# Nanobody design against the copper chaperone CopZ

The target is the copper chaperone CopZ from Thermoflavifilum.

Target sequence: MQVKMFEVKGMHCEGCVQNVRKALQALPGVIDVQVSLTPPQAIISMEDDLAFSRLQEAVSQSGHYTLSEIKEQTEAKPVEKPSFFKKWFTHKKSCCQ

Starting nanobody, numbered sequentially along the chain: QVQLQESGGGLVQAGGSLRLSCAASGNFRILINMGWYRQAPGKERELVASIRVFGSTYYADSVKGRFTISRDNAKNTVYLQMNSLKPEDTAVYYCAADDNFRPPGPATREEEYDYWGQGTQVTVSS

In silico complex, binder last:
């Protein structure tokens, strides 16, 4: 059994999060999946012989999602939130590609 | 339902070492935070150390440099290596865990932990 964390590109709303979670959870050999939108990440526990390509294939079938393996740092970083950019944030209406 | 089982406690002379283990069973969810608390007779329970699933750690000042927390994610097991033990370390040591995917950093507040073991006695003689 192995546990890995991934950045998930292409998620923009809670519908995307549910699509990614469901696609990964349905994959044989995946035990548990937790997905967040902010930051856009997934943590997956799975059998030792489950290849990364299988994970990527699973999310690609549910939408335009890309996984990149990451590791947490030993120290937490503060979340930077530049307030002057809030006015320019635009909502993408297409959620689940 | 998560069940936590501590082991490795016992009697040791001052300056000695012990290694505590805590295995989680009955859970298919990833345990995000795991940690150790201790309670000496007549004192409040205190956080000793905690560790996040990918290695972010916290240590109480009283144990820094002497204790090392680690985990085996494949076995859902957390360890506490206790070196240079002092009589003041005598307490019941409790394993605690949660499964919430929260912001980065180790969990340090007692209310963040949903699962608790029954405790293991550590006694350090002078």
């Amino acid at each position: 059994m192995q546990v890995k964390m991934f950045e998930v590109k292409g998620m923009h709303c809670e519908g995307c999060v549910q699509n990614v979670r469901k696609a990964l959870q349905a994959l044989p050999g995946v035990i548990d999946v937790q997905v967040s939108l902010t930051p856009p990440q997934a943590i997956i526990s799975m059998e030792d012989d489950l290849a990364f390509s299988r994970l990527q294939e699973a999310v690609s079938q549910s939408g335009h999602y890309t996984l990149s393996e990451i590791k947490e740092q030993t120290e937490a970083k503060p979340v930077e939130k530049p307030s002057f950019f809030k006015k320019w944030f635009t909502h993408k209406k297409s959620c689940c590609q | 339902q998560v069940q936590l089982q501590e082991s490795g406690g016992g009697l040791v002379q001052a300056g000695g070492s012990l290694r505590l283990s805590c295995a989680a069973s009955g859970n298919f969810r990833i345990l995000i935070n795991m940690g150790w608390y201790r309670q000496a007779p007549g004192k409040e329970r205190e956080l000793v150390a905690s560790i996040r699933v990918f290695g972010s750690t916290y240590y109480a000042d009283s144990v820094k440099g002497r204790f090392t927390i680690s985990r085996d994610n494949a076995k859902n097991t957390v360890y506490l290596q206790m070196n240079s033990l002092k009589p003041e370390d005598t307490a019941v040591y409790y394993c605690a865990a949660d499964d919430n995917f929260r912001p980065p950093g180790p969990a340090t507040r007692e209310e963040e932990y949903d699962y608790w073991g029954q405790g293991t006695q550590v006694t350090v003689s002078s």

None of these binders was made or tested, so all structures and binding effects are predictions.

## The CDR2 and CDR3 loops

The first mutant combined F to L at position 54, in CDR2, with G to L at position 105, in CDR3. F54 had rested against the target's V3, K4, M5, I43 and E72, while G105 only grazed its A76. Computed binding went up sharply, and this became the current lead. L54 kept the contacts with V3 and E72, and L105 brushed the target's A76 and V79. Leucine may fit at 54 more easily than a rigid ring, though this pair alone could not show which replacement helped.

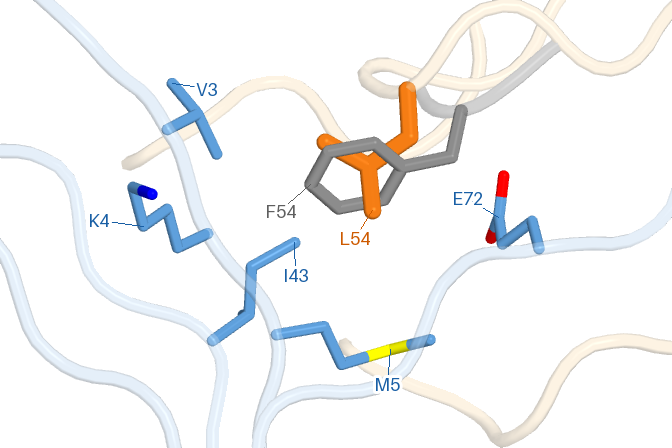
F to L at position 54 near the target's V3, M5, I43 and E72, with the old side chain gray, the new one orange and target residues blue. These views use one predicted model apiece and draw its polar contacts as dashes; only those that persist from model to model count as bonds in the text.

Next came two CDR3 replacements, D to N at position 99 and F to Y at position 101. D99 had a backbone hydrogen bond with the target's Q34. So did F101, which also lay across the target's M5, S36, Q41, A42 and I43. Predicted affinity decreased steeply. The nanobody shifted, both bonds disappeared, and CDR1 lost hydrogen bonds to the target's D32 and Q34. Y101 still met S36, Q41 and I43 and reached P39. Its added hydroxyl may have been hard to accommodate, but N99 could share the blame.

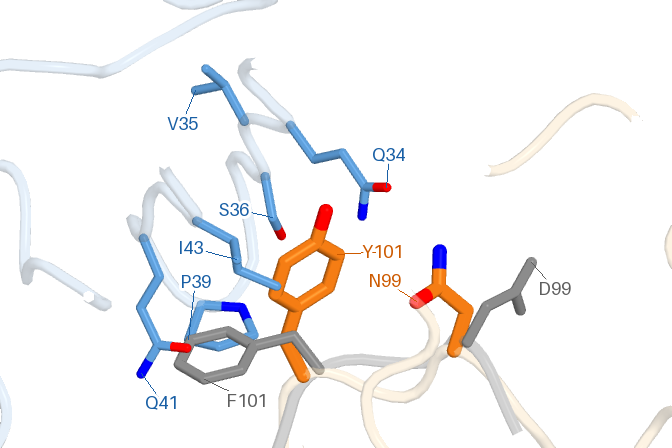
F to Y at position 101 and D to N at position 99 near the target's Q34, S36, Q41 and I43, with the old binder laid onto the new pose.

## Around the target's D32 and Q34

In CDR1, R to N at position 29 replaced an arginine that touched the target's D32 and hydrogen-bonded to its Q34. Computed binding went down. N29 touched only Q34, and the pose moved, costing the binder's I30, D99 and F101 backbone hydrogen bonds. A short, neutral amide is probably a poor substitute for a long, positive side chain beside an acidic residue.

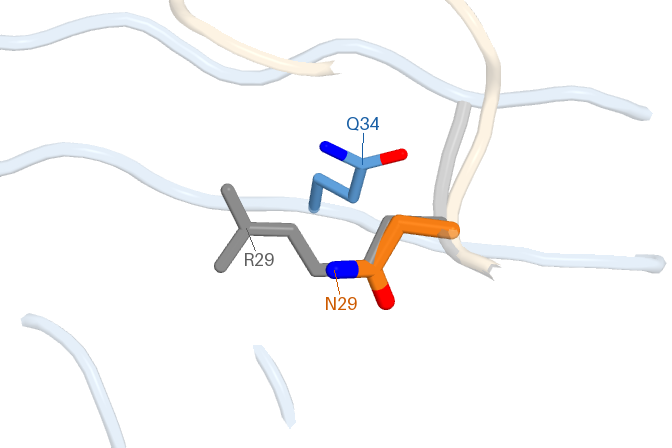
R to N at position 29 beside the target's Q34, with the old binder laid onto the new pose.

D to Y at position 99 changed the CDR3 aspartate that shared a backbone hydrogen bond with the target's Q34. Predicted affinity increased, making this the current lead. Y99 itself hardly met Q34, but the nanobody settled differently: its F101 reached the target's P39, while R29 and I30 gave up hydrogen bonds to Q34 and D32. These contacts do not readily explain the gain, which may have come through the shape of the loop.

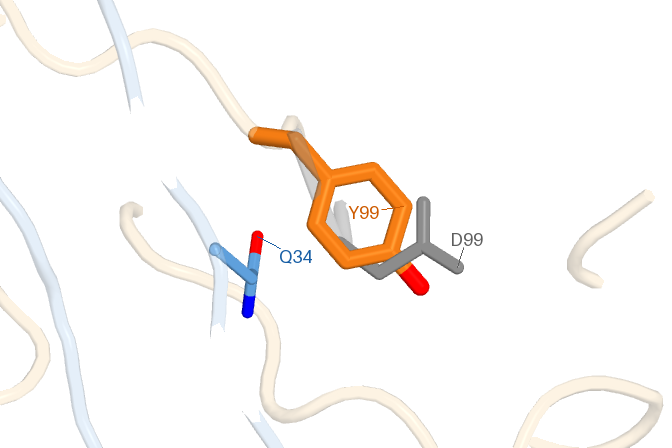
D to Y at position 99 beside the target's Q34.

R to K at position 29 swapped one basic residue for another where the arginine now leaned on the target's D32. Computed binding stayed about level, and the lead kept R29. K29 lay against the target's Q34 instead, suggesting that a long, positive side chain mattered more than the exact contact.

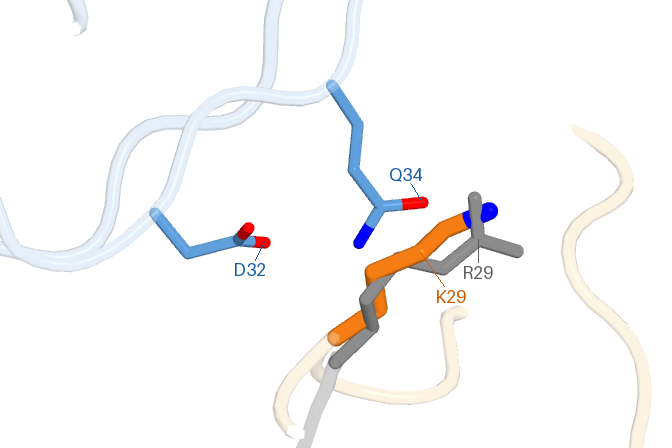
R to K at position 29 near the target's D32 and Q34.

Another mutant paired Y to F at position 99 with F to I at position 101. Y99 skimmed the target's Q34, whereas F101 covered its Q34, V35, S36, P39, Q41, A42 and I43. There was a large decrease in predicted affinity. F99 sat much as the tyrosine had, but I101 no longer reached P39, Q41 or A42. That reduced coverage is the likelier cause, although the two replacements were not separated.

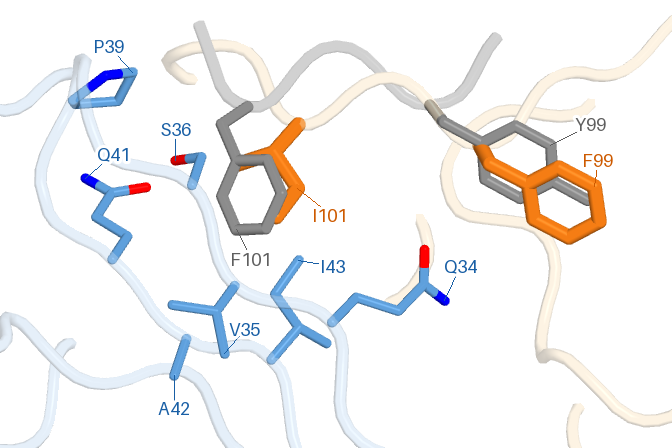
F to I at position 101 and Y to F at position 99, with the target's Q34 to S36, P39 and Q41 to I43.

## CDR2 and CDR1 along the target's strands

L to D at position 54 put an acid in place of the leucine resting on the target's V3 and M5. Computed binding went down a long way. D54 made only faint contact with the target's M5, I70 and E72. A carboxylate is costly to strip of water against nonpolar side chains, and E72 may also have repelled it.

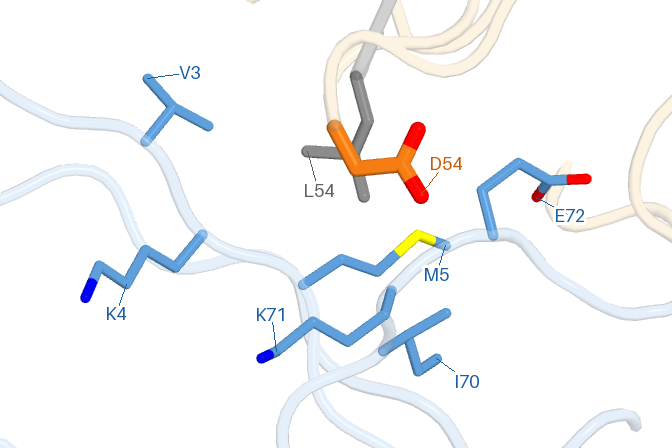
L to D at position 54 among the target's V3, M5, I70 and E72.

With R to P at position 29, the side chain touching the target's D32 gave way to a ring that constrains the backbone. Predicted affinity decreased heavily. P29 met the target's Q34 instead. Besides removing the positive charge, proline may have forced an awkward shape on CDR1.

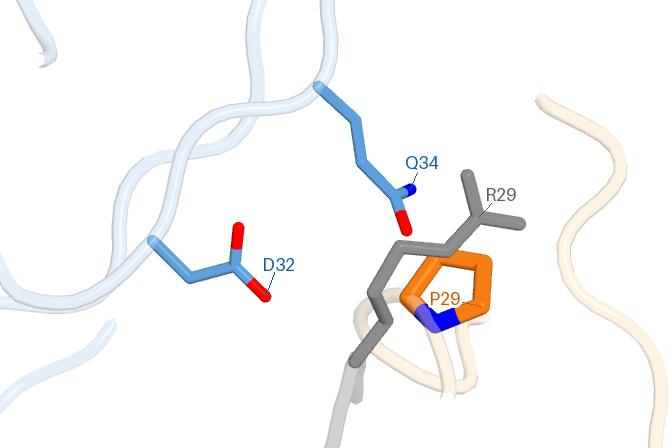
R to P at position 29 near the target's D32 and Q34.

Next door, F to Y at position 28 added a hydroxyl to a ring that had no consistent contact with the target. Computed binding was essentially unchanged, so F28 stayed. Y28 just brushed the target's D32, presumably too peripheral a contact to matter.

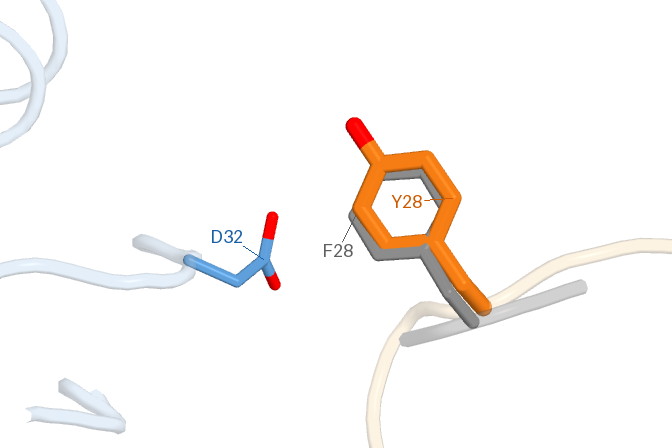
F to Y at position 28 near the target's D32.

L to F at position 54 restored the starting residue where leucine touched the target's V3 and M5. The result was a steep decrease in predicted affinity, even though F54 retained those contacts and added the target's K4 and I43. Touching more residues did not mean fitting better, and the ring may be too bulky or stiff here. This single replacement also suggests that L54 contributed to the first mutant's gain.

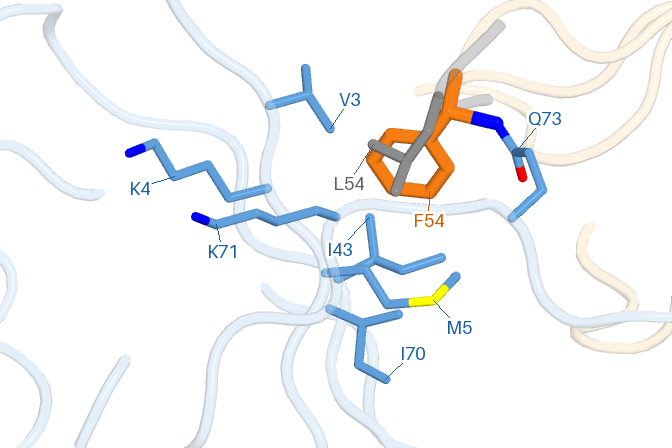
L to F at position 54 near the target's V3, K4, M5 and I43.

## Nonpolar side chains in CDR1 and CDR3

I to F at position 30 came together with L to I at position 105. I30 touched the target's M1 and had a backbone hydrogen bond with its Q34, while L105 had no lasting target contact. Computed binding went down sharply. F30 preserved the bond but lay against the target's V3 and S45, and I105 stayed clear of the target. Crowding by the ring is plausible, though an effect of I105 on CDR3 cannot be excluded.

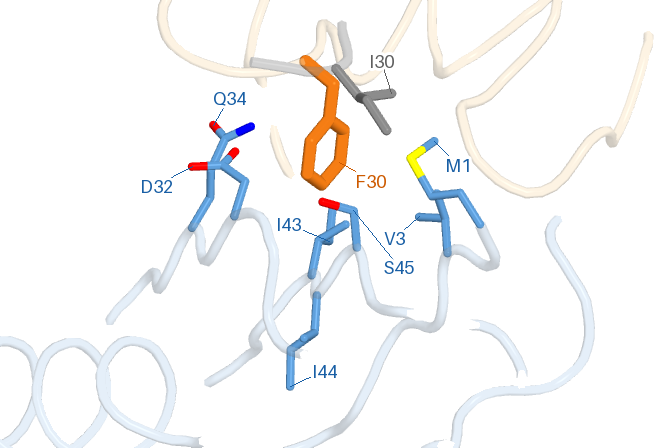
I to F at position 30 near the target's M1, V3, Q34 and S45.

F to L at position 101, on its own, replaced the ring spanning the target's Q34 to S36, P39 and Q41 to I43. Predicted affinity decreased greatly. L101 held on to just S36 and I43. Being nonpolar was apparently not enough, and this patch seems to need a broad, flat side chain.

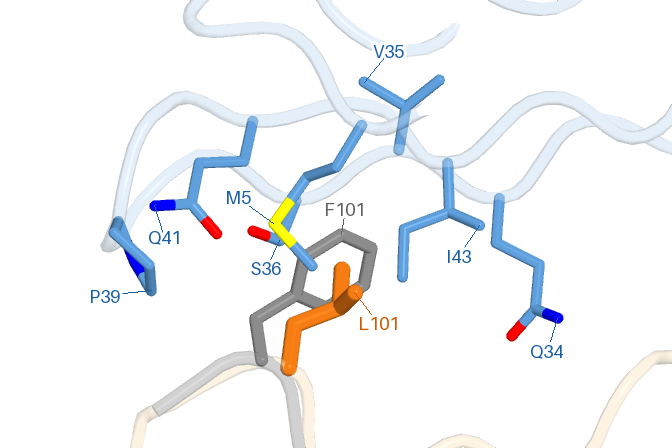
F to L at position 101 near the target's Q34, S36, P39, Q41 and I43.

I to V at position 30 trimmed a carbon from the residue that touched the target's M1 and bonded through the backbone to its Q34. Computed binding went up, and the mutant took over as the current lead. V30 kept the bond and let go of M1. Elsewhere, the binder's L54 met the target's I70, and L105 met its P78. The smaller side chain may have let the other loops settle closer.

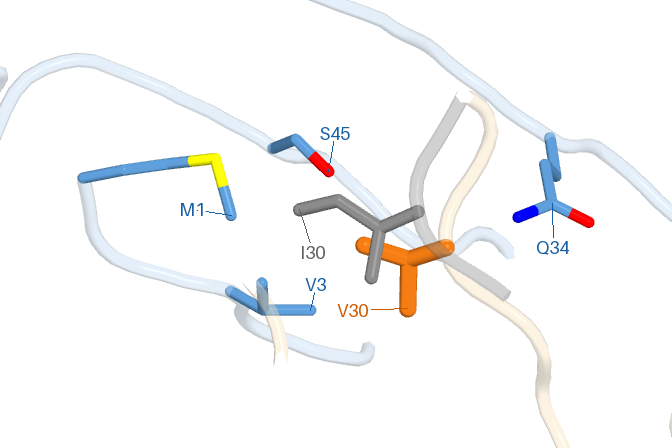
I to V at position 30 near the target's M1, V3, Q34 and S45.

## Facing the target's loops

R to S at position 52 and R to H at position 102 together removed arginines from CDR2 and CDR3. R52 had rested on the target's Q73, and R102 had grazed its T38 and P39. Predicted affinity decreased by a wide margin. S52 made no regular contact, and H102 only skimmed the target's M5, P39 and Q41. The pose shifted, taking the binder's P103 off the target's A76 and L105 off its P78. Losing long, positive side chains near the target's acidic E72 and E75 may have hurt, but neither replacement was tried alone.

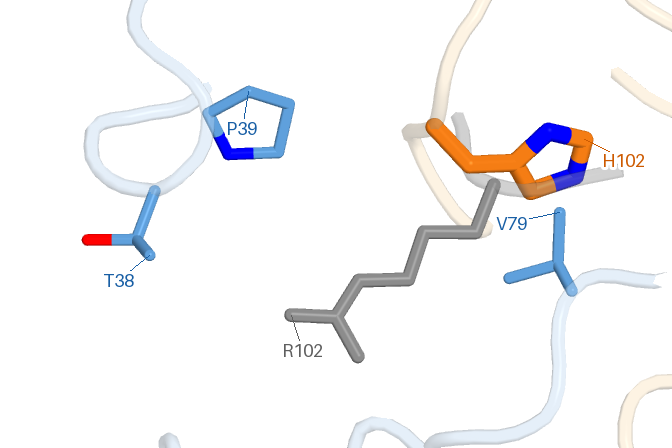
R to H at position 102 near the target's T38, P39 and V79.

S to K at position 56 lengthened a CDR2 residue that lightly touched the target's Q73. Computed binding held roughly steady, and S56 was retained. K56 brushed the target's E72, Q73 and E75 without forming a salt bridge, while the CDR3 contacts with A76 and P78 were lost. Any attraction to the glutamates was probably weak or offset.

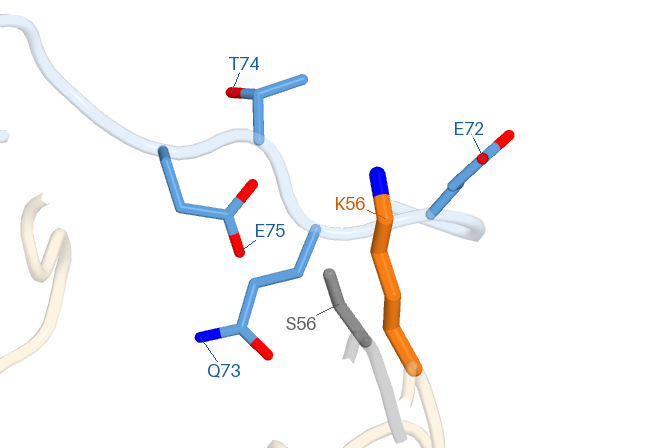
S to K at position 56 beside the target's E72 to E75.

## CDR1 beside the target's D32

In the current lead, R29 lay against the target's D32 and Q34 and formed a salt bridge with D32. When R to Y at position 29 was tried, predicted affinity decreased. Y29 touched both residues, but a neutral ring could not supply the charge pairing.

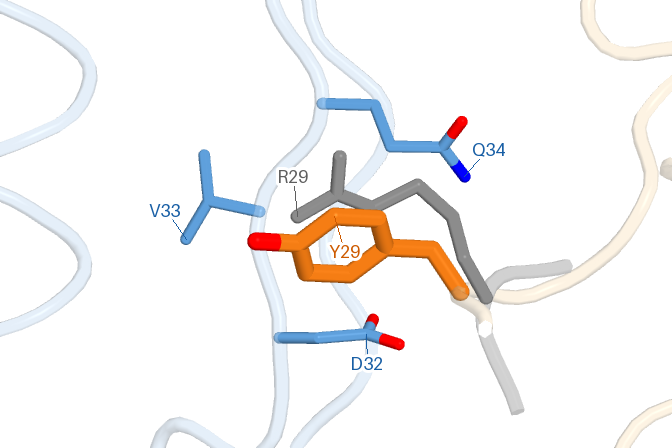
R to Y at position 29 beside the target's D32, V33 and Q34.

R to M at position 29 exchanged that same salt-bridging arginine for a flexible, uncharged chain. Computed binding went down. M29 also reached the target's D32 and Q34 without the salt bridge. Since only lysine had matched arginine, positive charge is the likeliest requirement.

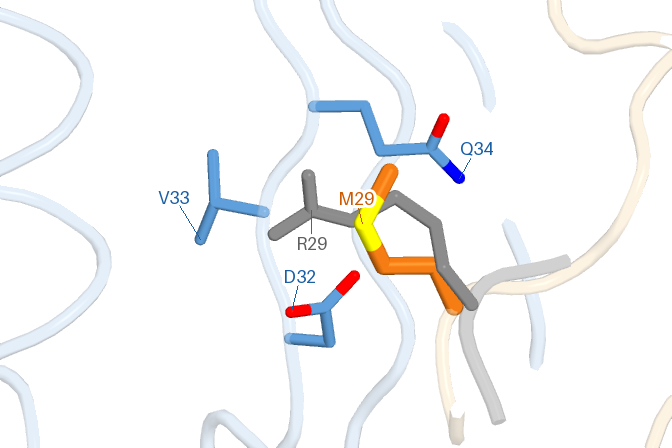
R to M at position 29 beside the target's D32, V33 and Q34.

## What CopZ wants from a binder

The best design carried I to V at position 30, F to L at position 54, D to Y at position 99 and G to L at position 105. Its predicted affinity was far higher than the starting nanobody's, and its interface was modelled with confidence.

Final sequence: QVQLQESGGGLVQAGGSLRLSCAASGNFRVLINMGWYRQAPGKERELVASIRVLGSTYYADSVKGRFTISRDNAKNTVYLQMNSLKPEDTAVYYCAADYNFRPPLPATREEEYDYWGQGTQVTVSS

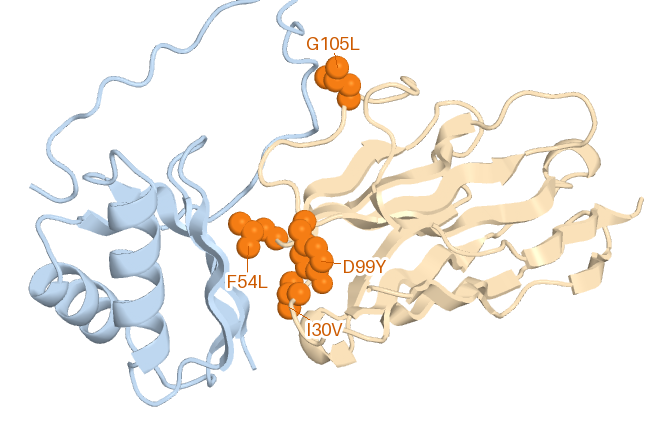
The final complex, with the target pale blue, the binder pale orange and the side chains that differ from the start as orange spheres.

The predictions favor phenylalanine at binder position 101, spread over the target's Q34 to S36, P39 and Q41 to I43. At 54 they favor a medium-sized aliphatic side chain, with leucine meeting the target's M5, I70 and Q73 and bonding to Q73 through the backbone. In CDR1 they favor arginine or lysine at 29, near the target's D32, and a compact valine at 30 that preserves the backbone hydrogen bond to Q34.

Tyrosine was preferred to aspartate at 99, for reasons that remain unclear. The binder's R52, P103 and L105 met the target's Q73, A76 and P78, though their individual worth was not established. Positions 28 and 56 tolerated the replacements tried.

The computed results argue against an acid or phenylalanine at 54, leucine at 101, and uncharged residues at 29, especially proline. Tyrosine or isoleucine at 101, phenylalanine at 30 and the loss of R52 or R102 also deserve caution, although each was seen only alongside another replacement.